# A nanobody against a DUF4911 protein, one step at a time

The surface in question belongs to a DUF4911 domain-containing protein from Thermotogota. It spans a β-strand, the helices beside it and several nearby loops, mixing hydrophobic side chains with polar and acidic ones.

Target sequence: MSAVDRIVEFFNPVKLYFLTSGPFGENTYVVIIPKQENVAERIRVLSEEINEDISIVVLTQEEFSDFENTLERMGEKII

Starting nanobody (VHH): QVQLVESGGGLVQAGDSLRLSCAASGRTSSLNSMAWFRQAPGKEREFVAAIWWNGDFTYYADSVRGRFTISKDNAKNTVNLRMNSLKSEDTAIYYCAADDSKAWLSLFFEGAYYYWGQGTQVTVSS

The two are predicted to dock like this:
């Protein structure tokens, strides 16, 4: 099961980007959700399943505005 | 386990500066991120600033950007919050938070942080 499949299963994101390099480090998925709800336990479980090569950053749509230009310029939009 | 202890709070006047410190003890080698949150009377706790332990990434809430600076002291396992140009709106209990997951999942909400301090009061009088 791919990292993308896991992320979609855990978060059901509105948007998903992958950055080979960026402000959060290398090989980072940036996951956009509409708002916080029951995310903390899901974050904990997923973080234990991810190897050291991949980082995950979860943002609400409100927080996303601070990173939109960077994500659009540097990221691969997966969703 | 990790324990977090905040210090440096107090009563100051608007326009003053103040430095908060958060000292981490215990199994601190596994920490990956630390953040400051604050809670004003009658309000929900809100994000202030965060730092990723290994990447020198820092991020600030819009309300404090340009006035506050988060930094870490690698030798002492301490994270500091320097608060300049303080306003009465900055009055709150300030909490230090930290997390030890290999993948941090958001810097901005309290659910991203497993460890919490007891808080230190900052009061800014006009």
């Amino acid at each position: 099961m791919s990292a993308v499949d896991r992320i979609v299963e855990f978060f059901n994101p509105v948007k998903l980007y992958f950055l080979t390099s960026g402000p959060f480090g290398e090989n980072t998925y940036v996951v956009i959700i509409p708002k916080q709800e029951n995310v903390a336990e899901r974050i904990r479980v997923l973080s234990e399943e991810i190897n050291e090569d991949i980082s995950i950053v979860v943002l609400t749509q409100e927080e996303f505005s601070d990173f939109e230009n960077t994500l659009e310029r540097m990221g691969e939009k997966i969703i | 386990q990790v324990q977090l202890v905040e210090s440096g709070g107090g009563l100051v006047q608007a326009g003053d500066s103040l430095r908060l410190s958060c000292a981490a003890s215990g199994r601190t080698s596994s920490l990956n991120s630390m953040a400051w949150f604050r809670q004003a009377p009658g309000k929900e706790r809100e994000f202030v600033a965060a730092i990723w332990w290994n990447g020198d990434f820092t991020y600030y809430a819009d309300s404090v950007r340009g006035r506050f600076t988060i930094s870490k002291d690698n030798a002492k396992n301490t994270v500091n919050l320097r608060m300049n140009s303080l306003k009465s709106e900055d009055t709150a209990i300030y909490y230090c938070a930290a997390d030890d997951s290999k993948a941090w999942l958001s810097l901005f909400f309290e659910g991203a942080y497993y460890y919490w301090g007891q808080g230190t009061q900052v009061t800014v009088s006009s």

All structures and binding effects described here come from computation, not measurement. Numbering is sequential along each chain and follows no antibody scheme. Each step mutates the best binder so far, called the reference, and is compared with it.

## Step 1: A112V

Variant A112V shows no predicted change in affinity. The starting binder has no reliably modelled position on the target, and this slightly larger CDR3 side chain does not give it one. The start remains the reference.

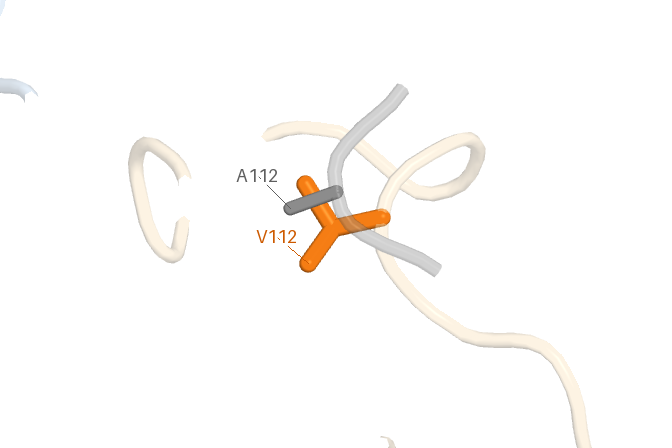
A112V, with no target residue near enough to draw; close-ups show old side chains in gray, new ones in orange and target residues in blue. Throughout, dashed lines are the polar contacts of just the one model drawn; the text goes by what most predictions agree on, which may be fewer bonds.

## Step 2: L105Y

No effect on affinity is expected from L105Y. With either leucine or an aromatic ring at this CDR3 position, the binder's placement is uncertain, and the mutation is set aside.

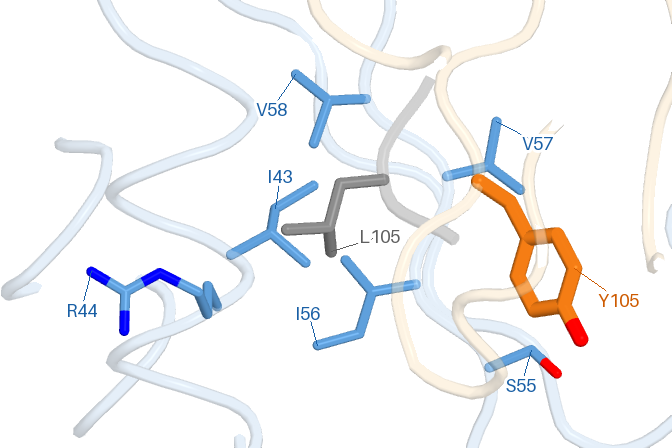
L105Y with target I43, R44 and S55 through V58.

## Step 3: Y59I, G111V, Y114I

The binder with Y59I, G111V and Y114I is predicted to bind less avidly than the reference. These mutations put β-branched residues into CDR2 and CDR3, but neither design docks convincingly, so contacts cannot explain the loss. None is kept.

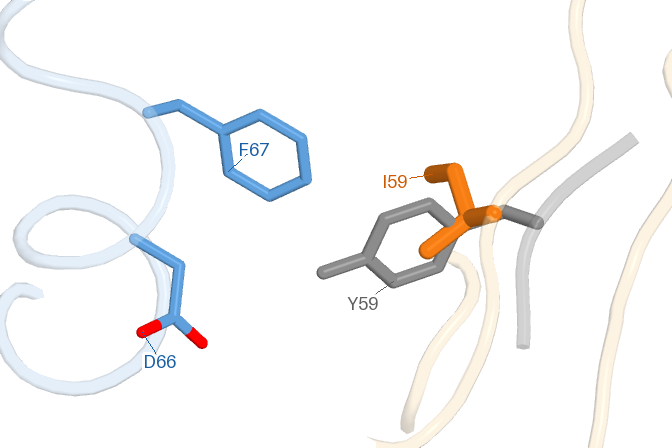
Y59I with target D66 and F67.

## Step 4: W104V

Variant W104V leaves computed affinity about the same. The CDR3 valine rests against target I43, whereas the tryptophan has no dependable placement. That contact brings no clear advantage, and W104 stays.

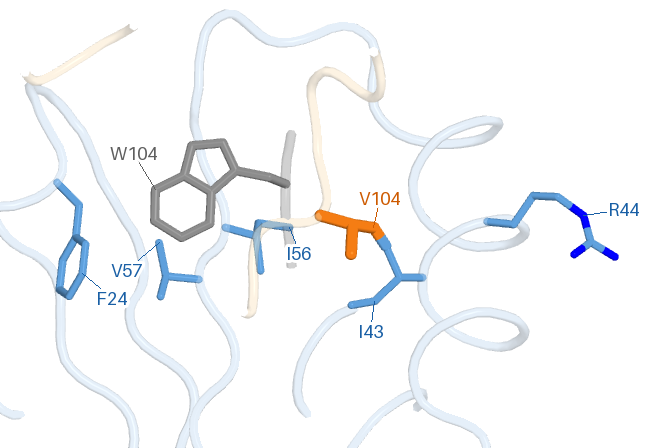
W104V with target F24, I43, R44, I56 and V57.

## Step 5: F57A, Y114A

The predicted effect of F57A with Y114A is beneficial, and the binder now takes a defined pose. In CDR2, A57 forms a backbone hydrogen bond with target P23 and nestles against target P23, F24 and F67. In CDR3, A114 makes no lasting contact.

A small residue at 57 may let the backbones approach, although neither mutation is tested alone. This variant becomes the reference.

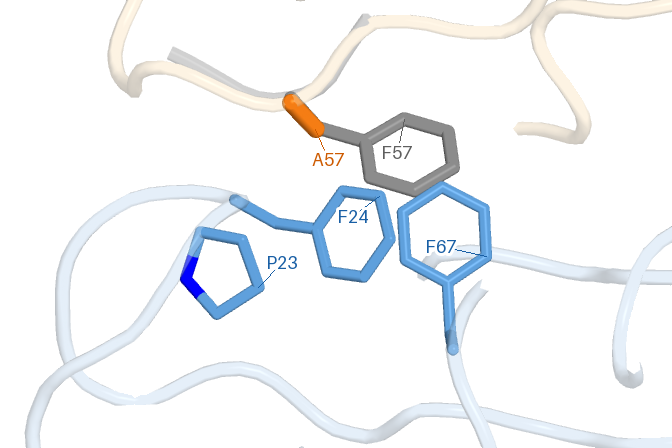
F57A with target P23, F24 and F67, the old binder overlaid on the new pose.

## Step 6: G55K

With G55K, the binder is expected to bind far less avidly than the reference. G55 in CDR2 only grazes the target's P23–G25 loop, yet with lysine the defined pose disappears. The position may need glycine's small size or backbone freedom, and G55 stays.

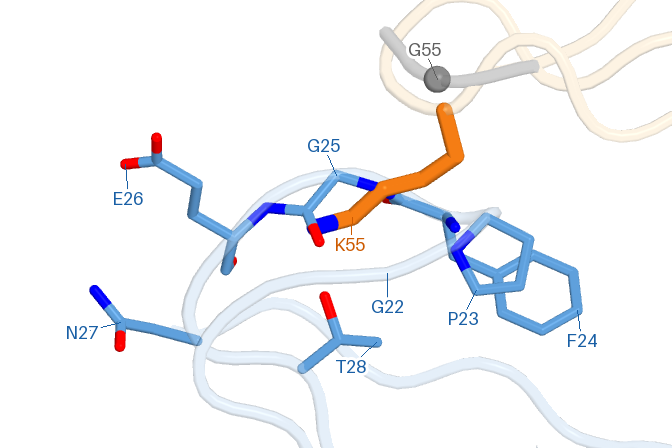
G55K overlaid on the reference pose, with target G22 through T28.

## Step 7: W52M

Variant W52M shows a large predicted loss in affinity. In CDR2, W52 lies against target F24 and V57 and hydrogen-bonds to the F24 backbone. Methionine has neither the ring nor a side-chain hydrogen-bond donor, which may be why docking becomes uncertain. The reference stands.

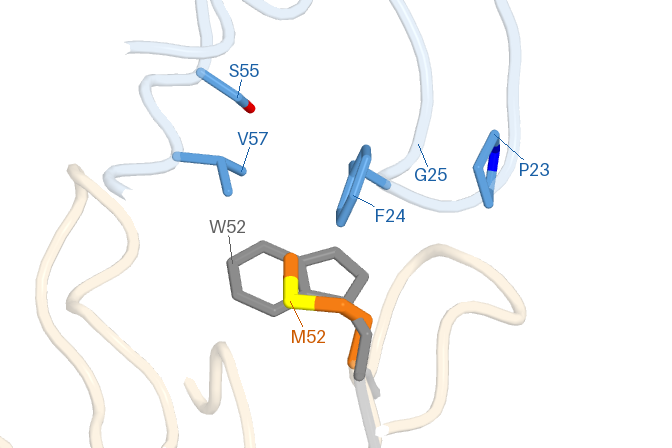
W52M with target P23, F24, G25, S55 and V57.

## Step 8: N54F

The computed effect of N54F is strongly detrimental. N54 in CDR2 brushes target G25, while the phenylalanine variant has no settled pose and is dropped. There may be too little room for a ring beside this target loop.

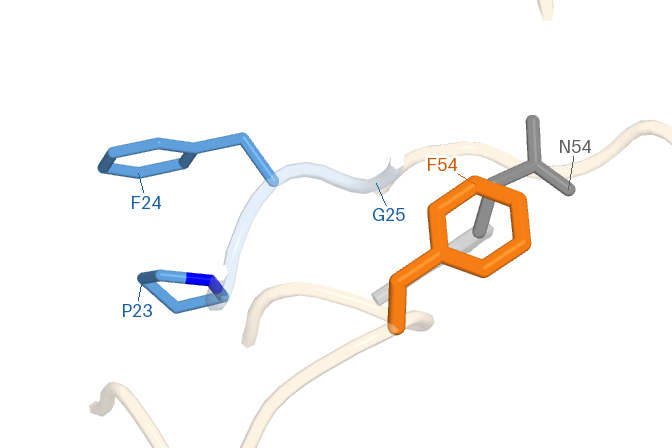
N54F with target P23, F24 and G25.

## Step 9: G55S, D99S, F109L

The binder with G55S, D99S and F109L is predicted to bind far less avidly. In the reference, G55 skims the target loop, while in CDR3 D99 has no stable partner and F109 leans on target Q36. The variant loses its defined pose and is discarded. Step 6 makes the glycine a suspect, but any of these mutations could contribute.

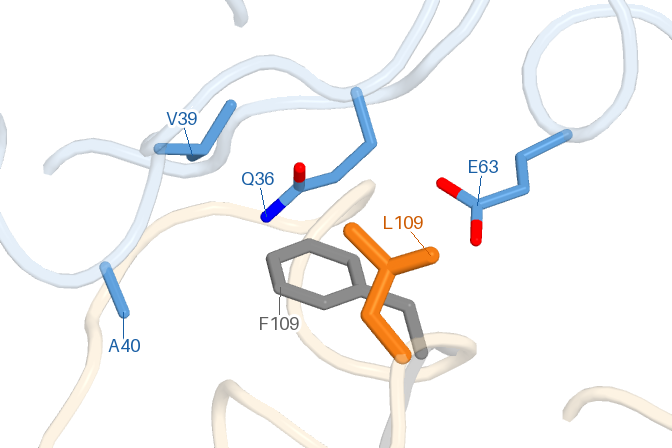
F109L overlaid on the reference pose, with target Q36, V39, A40 and E63.

## Step 10: A103I, L105Y, F108S

The variant with A103I, L105Y and F108S, all in CDR3, shows a large predicted gain in affinity and becomes the reference. Where A103 meets only target I56, isoleucine also reaches I43, L46 and S47 on the target helix. Where L105 meets only target I43, tyrosine adds target F11, I33, Q36, E37, V39 and V58, and hydrogen-bonds to the E37 backbone.

S108 replaces a ring lying against target E63 with side-chain and backbone hydrogen bonds to it, a more natural match for a carboxylate. Binder L107 also gains contact with target L59 and F67.

Fuller hydrophobic packing and better polar pairing plausibly work together, and no mutation can take sole credit. L105Y alone is neutral in step 2, so any benefit from it seems to depend on context.

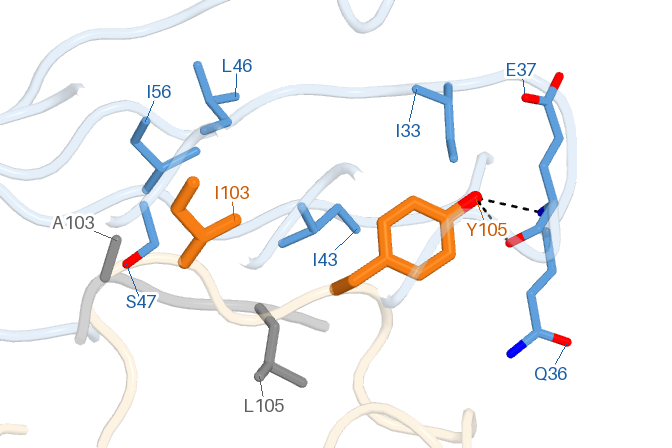
L105Y and A103I with target I33, Q36, E37, I43, L46, S47 and I56.

## Step 11: W52K

The expected effect of W52K is beneficial, and it joins the reference. Tryptophan here touches target F24 and V57, while lysine keeps only F24, so the contacts do not explain the gain. Unlike the methionine tried on an earlier reference, lysine carries a positive charge, which may suit this acidic target.

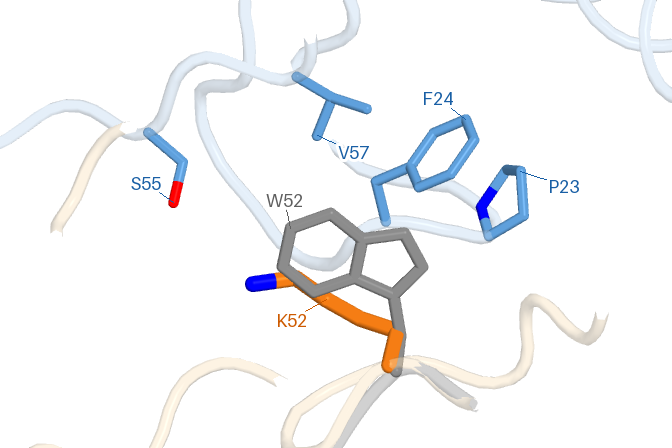
W52K with target P23, F24, S55 and V57.

## Step 12: K102R, W104G, F109S

With K102R, W104G and F109S in CDR3, the binder is predicted to bind less avidly. Arginine trades lysine's hydrogen bonds to the target backbone at I50 and E52 for bonding at S47. Glycine gives up packing against target F24 and V57, and serine loses target Q36.

Backbone pairing with the target strand survives, but binder Y105 loses target F11, I33 and its bond to E37. The damage thus extends beyond the mutated sites, and the reference stands.

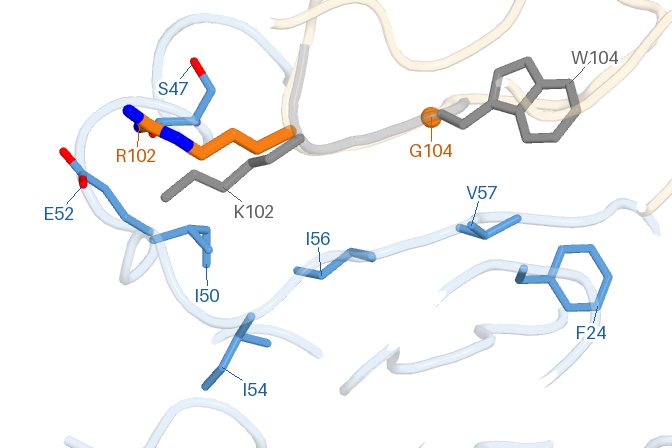
K102R and W104G with target F24, S47, I50, E52, I54, I56 and V57.

## Step 13: K102R, F109S, A112V

The variant with K102R, F109S and A112V shows a large computed loss in affinity. R102 keeps the bond to target E52 but loses those to I50 and I56. S109 only grazes target Q36, and residue 112 still has no lasting contact. Binder S106 also loses its bond to target E63. A frayed hydrogen-bond network may explain the result, and nothing is kept.

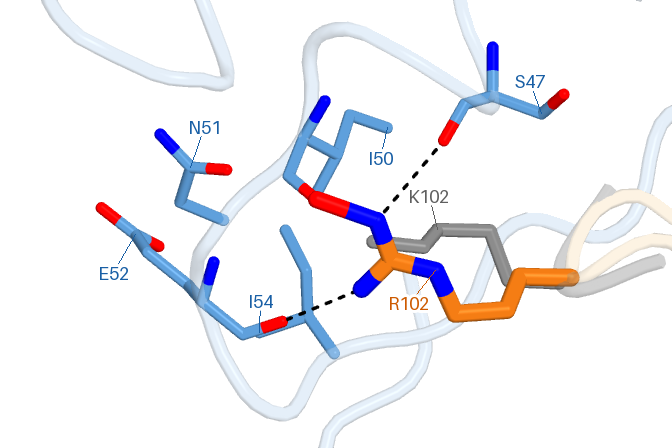
K102R with target S47, I50, N51, E52 and I54.

## Step 14: S33I, D56G, W104G

The predicted effect of S33I, D56G and W104G is strongly detrimental. S33 in CDR1 has no regular target partner, but D56 in CDR2 pairs its backbone with target P23, as W104 does with target I56 and V58. Glycines may make both segments too flexible. The variant cannot be placed reliably and is dropped.

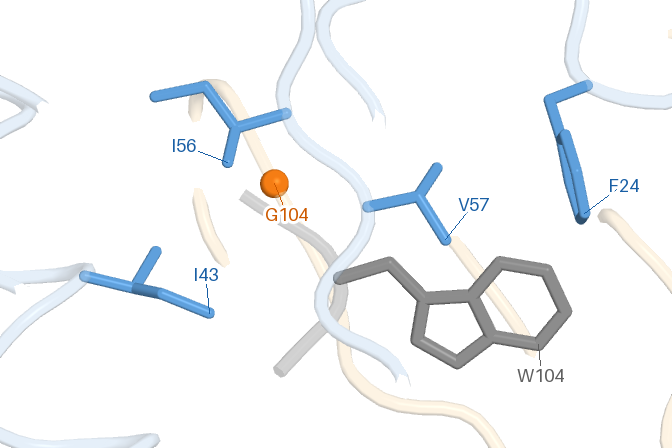
W104G with target F24, I43, I56 and V57.

## Step 15: K52G, I103L, F109I

The binder with K52G, I103L and F109I is expected to bind far less avidly. Residue 52 loses target F24, and residue 109 moves from target Q36 to V39 and T60. Residue 103 leaves target I43 and L46 for I50 and E52, and pairs its backbone with target I56.

The pose shifts, and binder K102 loses its bonds to target I50, E52 and I56. CDR3 appears to slip along the strand, so the new contacts come at the expense of old ones. The reference stays.

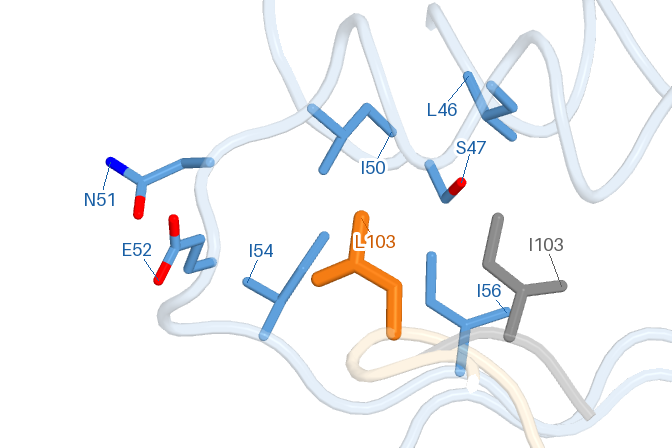
I103L with target residues including L46, S47, I50, E52 and I56.

## Step 16: D100E

Variant D100E shows a predicted loss in affinity and is not kept. Neither acid at this CDR3 position holds a target contact, so the interface offers no explanation. The longer side chain might disturb the loop's own shape.

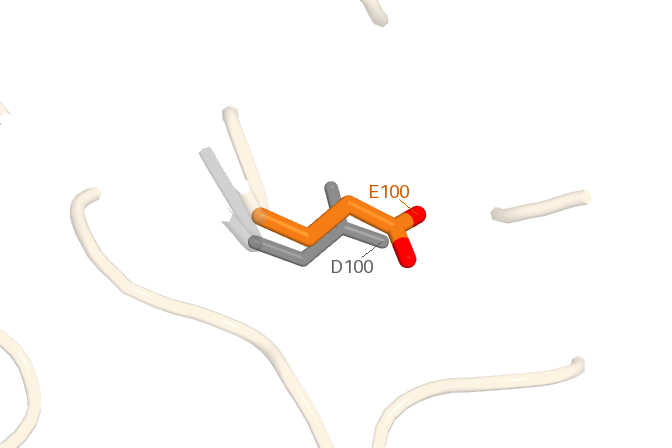
D100E, with no target residue near enough to draw.

## Step 17: S33I, G111D

The modelled effect of S33I with G111D is strongly detrimental. Neither position steadily engages the target before or after. Yet binder K102 loses its bond to target I50, and binder W104 and Y105 lose target F24 and F11, respectively. This suggests an indirect change in loop shape, and both mutations are dropped.

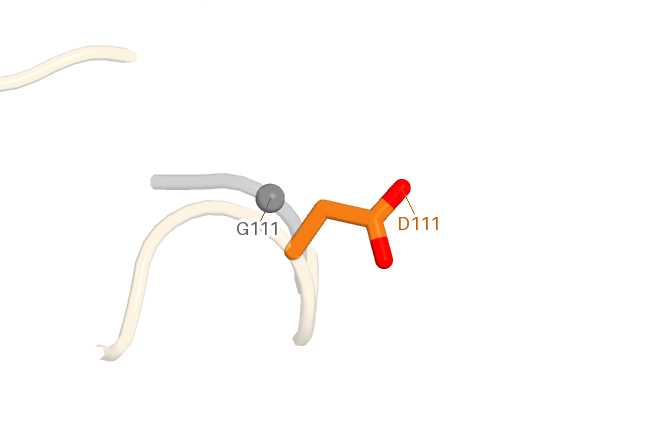
G111D, with no target residue near enough to draw.

## Step 18: W104G

With W104G alone, the binder is predicted to bind far less avidly than the reference. Residue 104 loses its packing against target F24 and V57 and its backbone bond to V58, keeping the bond to I56. Binder K102 loses its bonds to target I50, E52 and I56, and a new contact between binder D56 and target P23 does not compensate.

Tryptophan, which stays, probably braces the strand pairing; the neutral valine of step 4 comes before this interface is established. Step 12 includes W104G yet has a smaller predicted loss, a reminder that effects need not add.

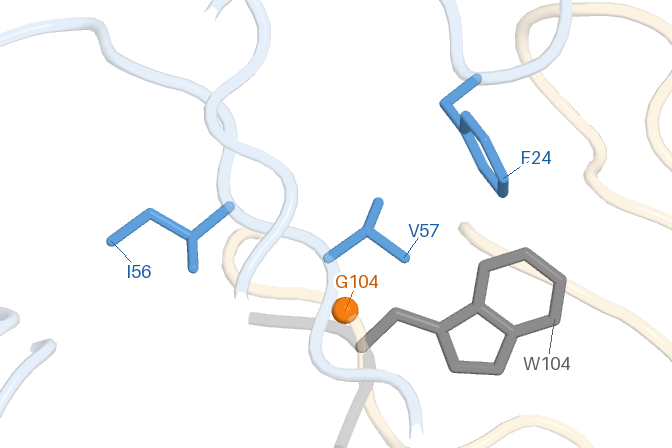
W104G with target F24, I56 and V57.

## What this target wants from a binder

The best design is the reference from step 11, carrying W52K, F57A, A103I, L105Y, F108S and Y114A. It has a confidently modelled interface and is predicted to bind far better than the start.

Final sequence: QVQLVESGGGLVQAGDSLRLSCAASGRTSSLNSMAWFRQAPGKEREFVAAIKWNGDATYYADSVRGRFTISKDNAKNTVNLRMNSLKSEDTAIYYCAADDSKIWYSLSFEGAYAYWGQGTQVTVSS

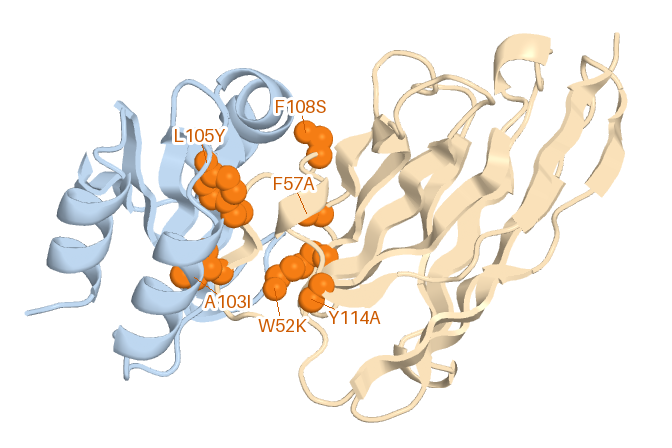
The final complex, with the target in pale blue, the binder in pale orange and the mutated side chains as orange spheres.

The predictions favor a CDR3 that pairs with the target strand at I56 and V58 through the backbones of binder K102, W104 and S106. Hydrophobic side chains surround that pairing: isoleucine at 103 against the target helix, tryptophan at 104 over target F24 and V57, tyrosine at 105 reaching target F11 and I33, and leucine at 107 against target L59 and F67. Small polar serines at 106 and 108 suit target Q36 and E63, with binder F109 resting alongside.

In CDR2, they favor lysine at 52 and compact residues at 54 through 57, where the backbone bonds to target P23 and G25. Binder Y59 lies against the target's E63–F67 helix, and framework R65 forms a salt bridge with target D66.

They disfavor bulk at binder positions 54 and 55, methionine at 52, glycine at 104 and glutamate at 100. Changes at 33, 102, 109 and 111 also fare poorly, though they are tested only in combinations. Even a residue with little or no target contact may help hold a binding loop in shape.